Biochemist: The target is a DUF7529 family protein from Halovivax, possibly just one domain of it.

Its sequence is: MTTDRGPDDEPSADGGPDDSSPWAELLADAESIADEYRADGWTVERLRTRDVAPWRTDEEPAGDDAAGGFLTLVGDESFDEIEARVAEGTFASAEVYRRRVGDAVLAIAVELDAPTETAVVVPLYYRPEEARAALDAAGAAGELQVRVRPEGRDDWLTFVHDDPELFEPDDPR

The starting design, a 64-residue minibinder, is: SNNTVYDALNEKGNLVAEVDVDPGFSEEELEYFLDEIERSPLSERQKRIFKGFLRRGYERIKRR

Co-folded model of the target and the binder:
Amino acid sequence: MTTDRGPDDEPSADGGPDDSSPWAELLADAESIADEYRADGWTVERLRTRDVAPWRTDEEPAGDDAAGGFLTLVGDESFDEIEARVAEGTFASAEVYRRRVGDAVLAIAVELDAPTETAVVVPLYYRPEEARAALDAAGAAGELQVRVRPEGRDDWLTFVHDDPELFEPDDPR
Amino acid sequence: SNNTVYDALNEKGNLVAEVDVDPGFSEEELEYFLDEIERSPLSERQKRIFKGFLRRGYERIKRR
């Protein structure tokens, strides 16, 4: 019996139970942040992310209509919970925690609505080279969008960051 | 090239904390950085968050 154990035999990349993966470490760190906000009395939703991808508008980058950032994918039930949780807030502020691992960036965007003391904790994992077009579009727009989308329907939520540089690699020129 | 601990950026995007430790840092270094975080101008919540990052980073390295 000669079975090939090539790369396609790899476990799921959606952050399954493997504690040693960078994604699993990121999720644990995100939950730690969530717990600290909960300890201060905040209502916190940590996204149960299935996938993260760079995203930009298809339109030529021109004028005010350019947009770029990240699209996060969650299950339909998780999306409904998040939507209900954020319904009363504007989420006008954020904190971003960022760590470089090899050619990847691990980031945790903490979307904050102080009037309702509600936080949404968004784990992000991306390679800047693969995200280049999305980051450039965000820079041209002067804002970066984090979109949350359910798997089973055409819907989404958007969180806006006024400083796209939060998501650039820490590379002094 | 790799960061063991996250950079933190505040609500307005300003860098407020950076802890850059070598892979394999010691328990003595852990204690040193925990003290540095405690004395920093970070909010009390951010201090707790960064201490958590540092301890978990140390545990990841220790398991290797």

How does it sit?

Structural biologist: Every structure and outcome here is a prediction, with nothing measured. The binder's first strand pairs with a target strand, binder D7 and L9 making backbone hydrogen bonds to target R98 and V96. Its second helix lays I49 and F53 against target I33 and Y97, while its arginines R45, R48, R56 and R60 form salt bridges along an acidic target helix bearing E25, D29, E36 and D40. This design is our initial reference.

Biochemist: What does R48Y do, in the binder's second helix?

Structural biologist: It is disfavored by the calculation. Tyrosine still rests against target E36 but cannot replace the arginine's salt bridges to E36 and D40, which suggests that charge matters here.

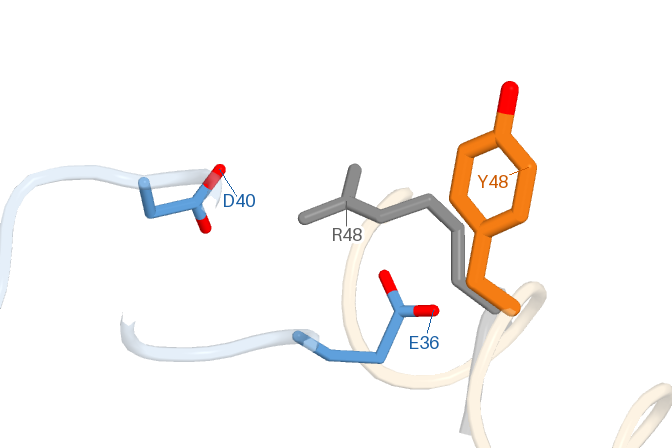
R48Y near target E36 and D40, with the old side chain gray, the new one orange and target residues blue. These views use one predicted model apiece and draw its polar contacts as dashes; the text counts only contacts that most of the models share.

Biochemist: And R48D?

Structural biologist: It underperforms in silico. The salt bridges disappear, and aspartate puts a negative charge beside target E36, probably adding repulsion.

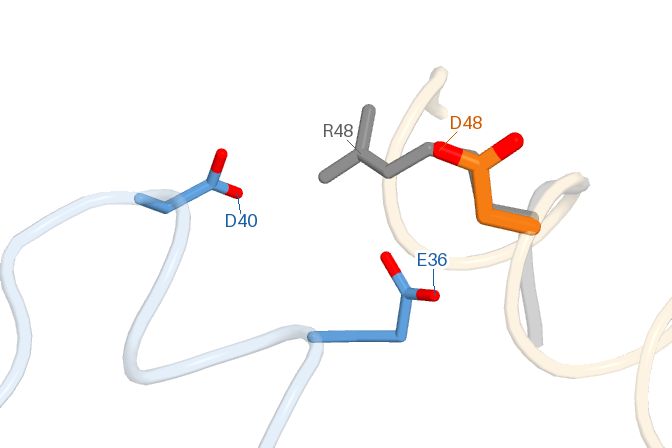
R48D with target E36 and D40.

Biochemist: What about Y6F+L9F+F53M, across the strand and helix?

Structural biologist: The modelled interface improves, and this becomes the reference. F9 keeps the backbone bond and adds packing on target V96. F6 loses the hydrogen bond to target D29 and packs only on R99, while M53 retains D29 and Y97 but leaves I33. Binder V5 now pairs with target R100, and binder Q46 hydrogen-bonds to Y97. This variant alone cannot apportion the credit.

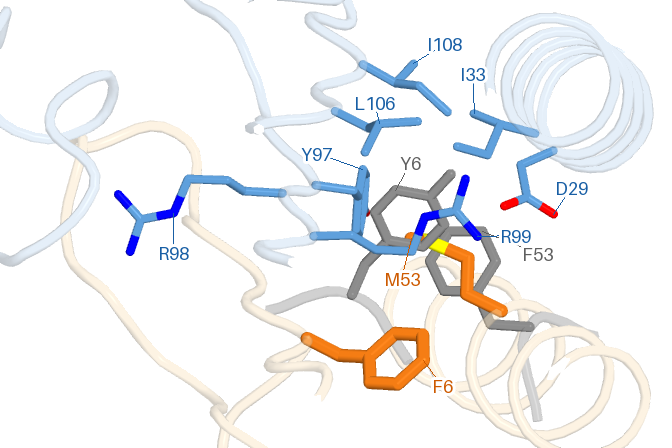
Y6F and F53M among target residues including D29, I33, Y97 and R99.

Biochemist: How does G13Y+L15D+R56D fare?

Structural biologist: It is strongly disfavored, and the binder cannot be placed with confidence. Loop residues G13 and L15 have little or no target contact in the reference, whereas R56 bridges to target D29 and hydrogen-bonds to S32. Reversing that charge is a plausible cause, though the loop substitutions could also disturb the fold.

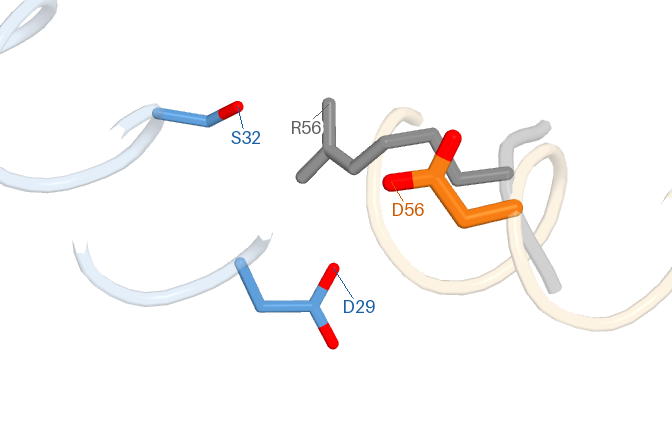
R56D with target D29 and S32.

Biochemist: And N10G+I49V+M53K?

Structural biologist: It underperforms badly in silico, again without a reliable pose. Valine shortens a side chain that reaches target I33, E36, Y37 and Y97, lysine brings charge beside that Y97 ring, and glycine may loosen the binder's loop. Any of these could contribute.

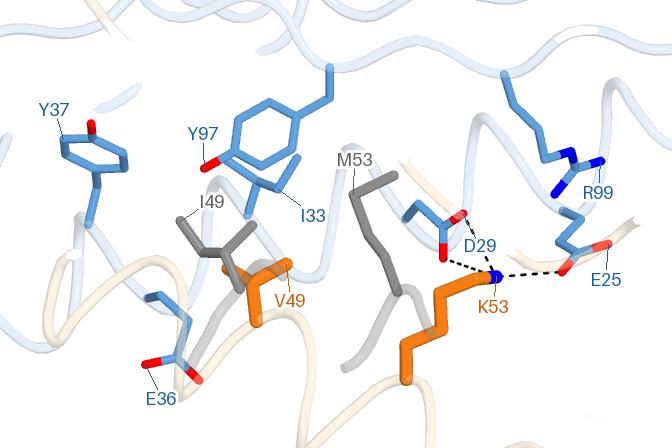
I49V and M53K amid target residues including D29, I33, Y37 and Y97.

Biochemist: What happens with F9Y, on the strand?

Structural biologist: The modelled interface deteriorates. Tyrosine keeps the backbone bond and the packing on target V96, R98 and L166, so the contacts don't explain it. Perhaps its hydroxyl is costly to bury.

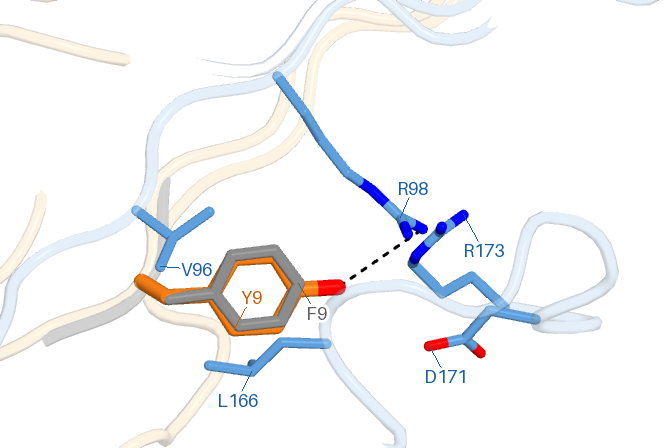
F9Y with nearby target residues including V96, R98 and L166.

Biochemist: What of N3S+F6Y+D7Y?

Structural biologist: The calculation disfavors it heavily. Positions 3 and 6 keep their contacts, but Y7 loses the salt bridge to target R98 despite still pairing with its backbone. Binder F9 also stops packing on target V96, and binder Q46 moves from Y97 to E95. The lost charge pair is one suspect among several.

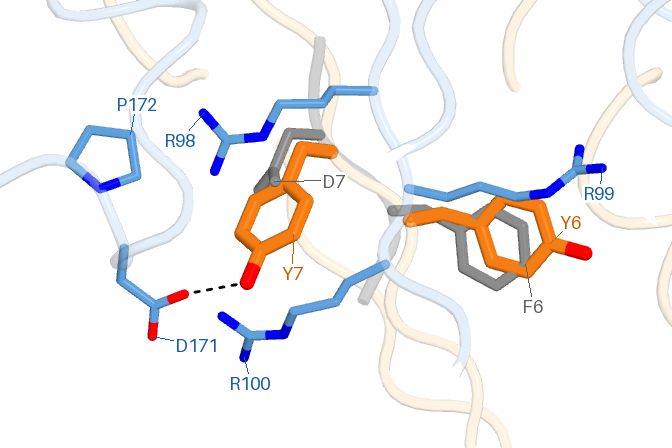
D7Y and F6Y near target R98, R99, R100 and D171.

Biochemist: And I49M alone, in the helix?

Structural biologist: The modelled interface deteriorates sharply. Methionine still reaches target I33, E36 and Y37 but misses Y97, and binder Q46 also stops packing on that ring. Isoleucine's compact, branched shape seems to fit between the target's helix and strand better than a flexible chain.

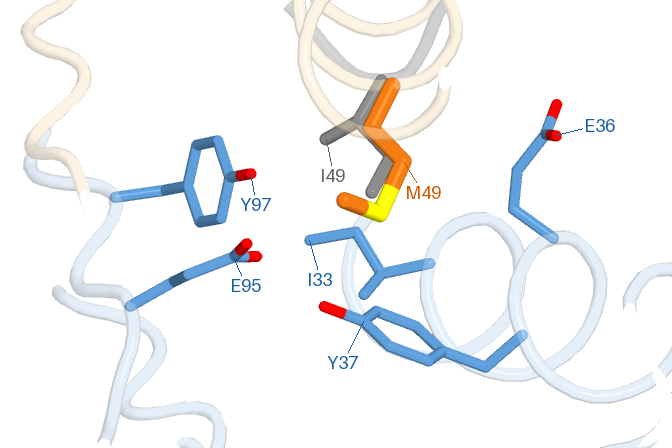
I49M with target I33, E36, Y37, E95 and Y97.

Biochemist: What does V5A do, early in the strand?

Structural biologist: It underperforms in silico. The pose shifts, binder positions 5 and 7 lose their backbone bonds to target R100 and R98, and binder L15 pairs with V96 instead. Alanine has the same backbone groups, so valine's preference for strand geometry may be what holds the pairing.

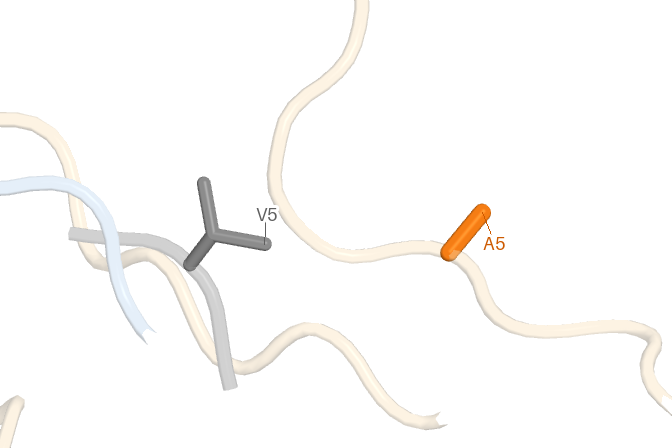
V5A, with the old binder overlaid on the new pose and no target residue near enough to draw.

Biochemist: And V5D?

Structural biologist: The calculation disfavors it too. A similar shift breaks the pairing with target R100 and R98, and D5 ends up near the like charge of target D170. Aspartate is a poor strand former, consistent with the same inference.

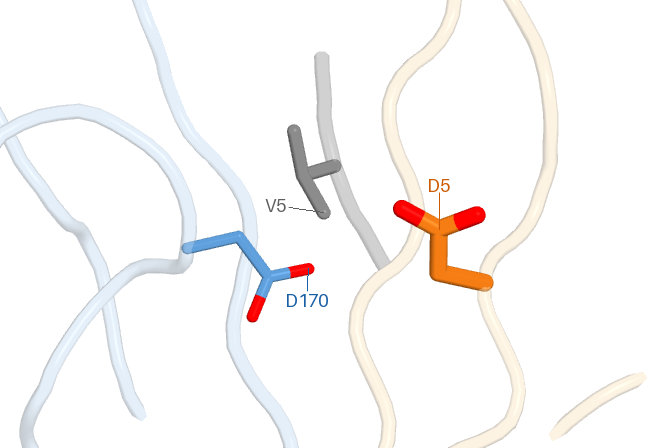
V5D near target D170, with the old binder overlaid on the new pose.

Biochemist: What about F9L, restoring the original residue?

Structural biologist: The modelled interface deteriorates. The binder shifts, leucine has no stable target contact, and binder V5 loses its pairing with target R100. Leucine does make contact in the starting design, but in this background the larger ring appears to anchor the strand better on target V96, R98 and L166.

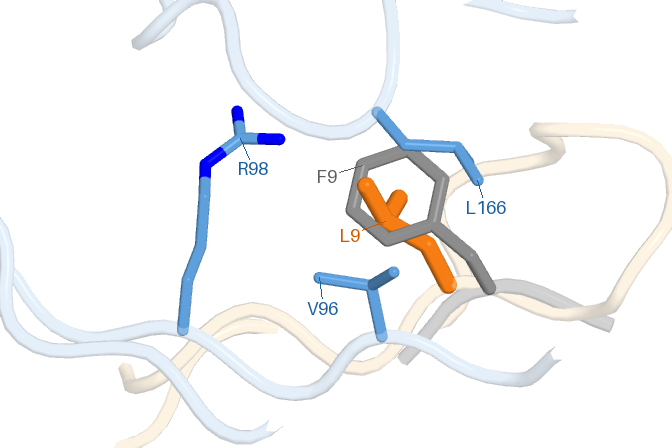
F9L with target V96, R98 and L166.

Biochemist: How does F50Y do, in the helix?

Structural biologist: It is disfavored by the calculation. F50 only grazes target Y97, yet tyrosine loses even that, and the pose moves, undoing the strand pairing at target R98 and R100. The hydroxyl may upset the binder's own packing.

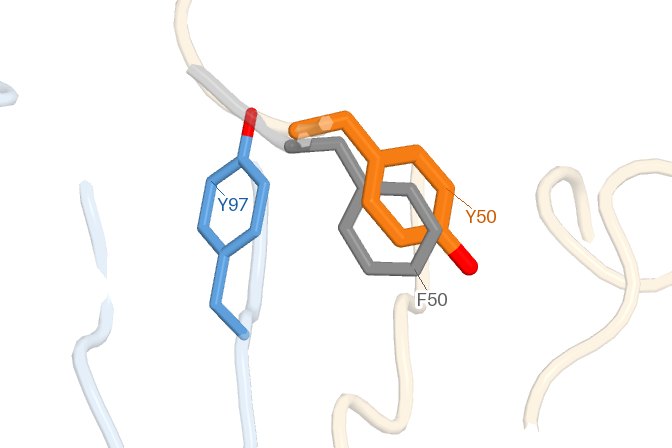
F50Y beside target Y97.

Biochemist: And E11K, in the loop after the strand?

Structural biologist: It underperforms in silico. E11 packs on target S93, E95 and L112 despite sharing E95's charge. Lysine forms no lasting contact, and binder F9 loses its backbone bond to target V96. An apparent charge mismatch can evidently belong to a useful contact.

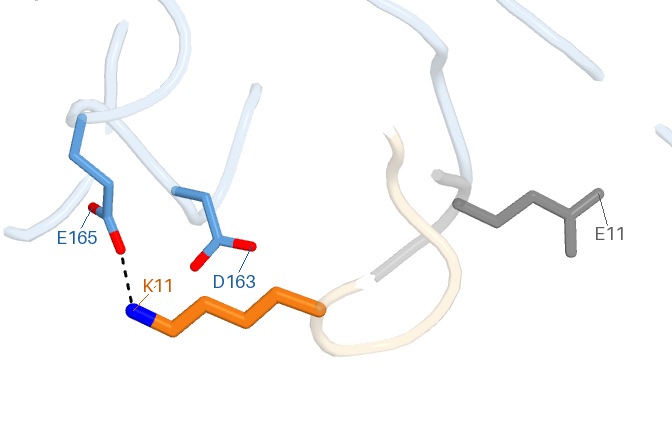
E11K near target D163 and E165, with the old binder overlaid on the new pose.

Biochemist: What about F6Y+D7Y+R48K?

Structural biologist: The modelled interface deteriorates greatly. Y6 still packs on target R99, but Y7 gives up the salt bridge to R98, and K48, though positive, bridges to neither E36 nor D40. Charge pairing suffers on both strand and helix, and the effects cannot be separated.

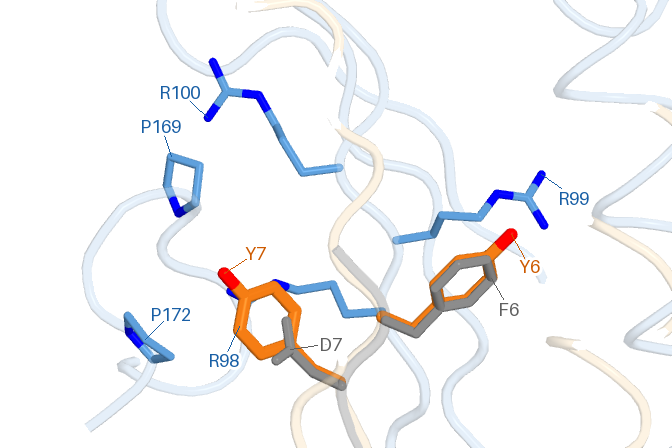
D7Y and F6Y near target residues including R98, R99 and R100.

Biochemist: And N10D, in the loop?

Structural biologist: It outperforms the reference in silico and replaces it. Both asparagine and aspartate only brush target A94 and E95, so the contacts offer no explanation. An effect on the binder's own loop is possible.

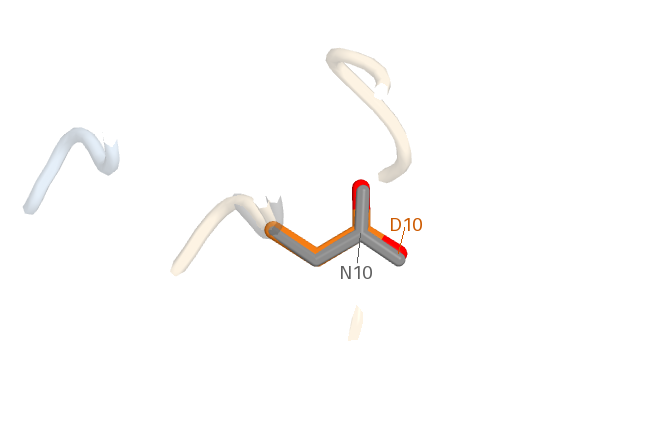
N10D, with no target residue near enough to draw.

Biochemist: What does G57H do, late in the second helix?

Structural biologist: It is favored by the calculation and carried into the reference. Glycine has no stable target contact, whereas histidine packs on target E25 and hydrogen-bonds to it. Binder R64 loses its salt bridge to E25, but binder R56 gains packing on A28. Replacing glycine may also steady the helix.

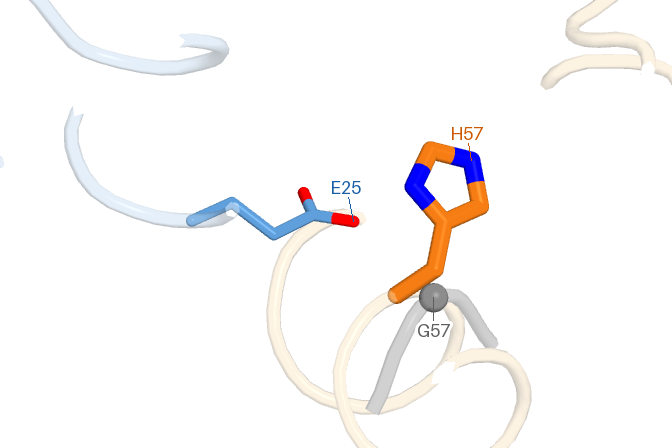
G57H with target E25.

Biochemist: How about D7Y+R45S+M53F?

Structural biologist: It underperforms in silico. Y7 trades the salt bridge with target R98 for a hydrogen bond to D171 and packing on P172. S45 loses arginine's hydrogen bond to target Y37 and salt bridge to D40, while F53 touches the same residues as methionine. The lost charge pairs are likely contributors, though neither is isolated.

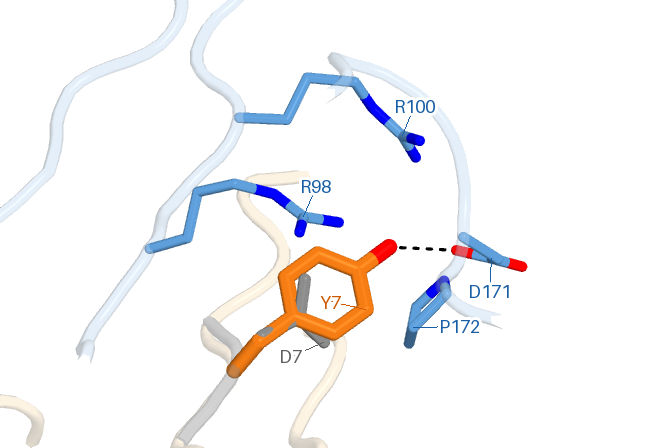
D7Y with target R98, R100, D171 and P172.

Biochemist: And M53L?

Structural biologist: The calculation rates it about level, so the reference keeps methionine. Leucine packs on target D29 and Y97 but not I33, and binder H57 loses its hydrogen bond to E25. The site seems to tolerate some variety in hydrophobic shape.

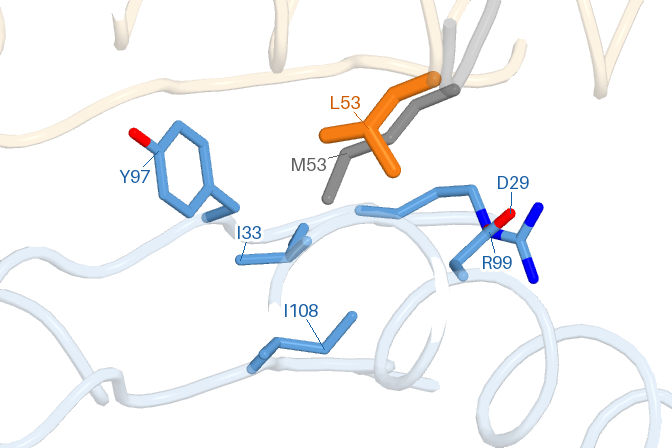
M53L among target residues including D29, I33 and Y97.

Biochemist: What happens with R48G?

Structural biologist: The modelled interface deteriorates. Glycine scarcely reaches target E36 and makes no salt bridge to it or D40. Every replacement at this position loses those bridges, pointing to arginine's combination of reach and charge.

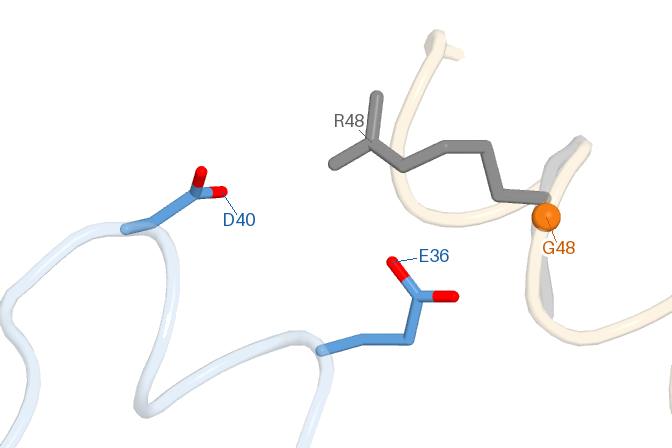
R48G with target E36 and D40.

Biochemist: Which design comes out best overall?

Structural biologist: The one carrying Y6F+L9F+N10D+F53M+G57H. It far outperforms the starting design in silico, with a confidently predicted interface.

Its sequence is: SNNTVFDAFDEKGNLVAEVDVDPGFSEEELEYFLDEIERSPLSERQKRIFKGMLRRHYERIKRR

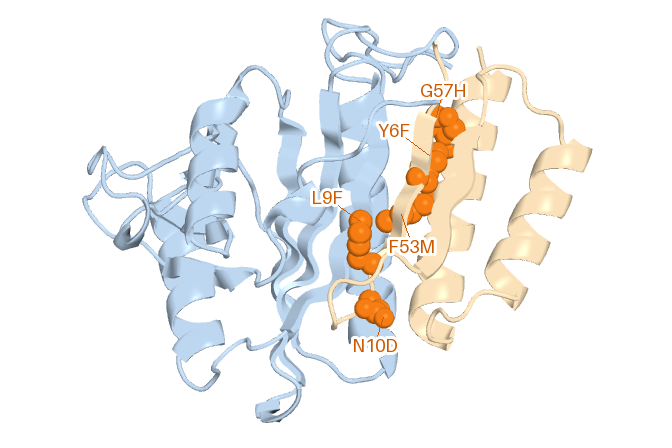
The final complex, with the target pale blue, the binder pale orange and side chains that differ from the start as orange spheres.

Biochemist: So what does this target want from a binder?

Structural biologist: The predictions favor a strand paired with target V96, R98 and R100. On the binder, that means strand-forming valine at 5 and phenylalanine at 9, rather than leucine or tyrosine, against target V96, R98 and L166. Aspartate at 7 probably helps by bridging to R98, although it is never changed alone. In the following loop they favor aspartate at 10, for unclear reasons, and glutamate over lysine at 11.

On the binder's helix, they favor a hydrophobic patch over target I33 and Y97, with isoleucine at 49, phenylalanine at 50 and methionine or leucine at 53. Around it, arginines at 45, 48, 56 and 60 meet the target's acidic helix, with the clearest evidence at 48, and histidine at 57 reaches target E25. The changes to avoid are those that remove these charge pairs, weaken the strand, put methionine at 49, or add a hydroxyl to the rings at 9 and 50.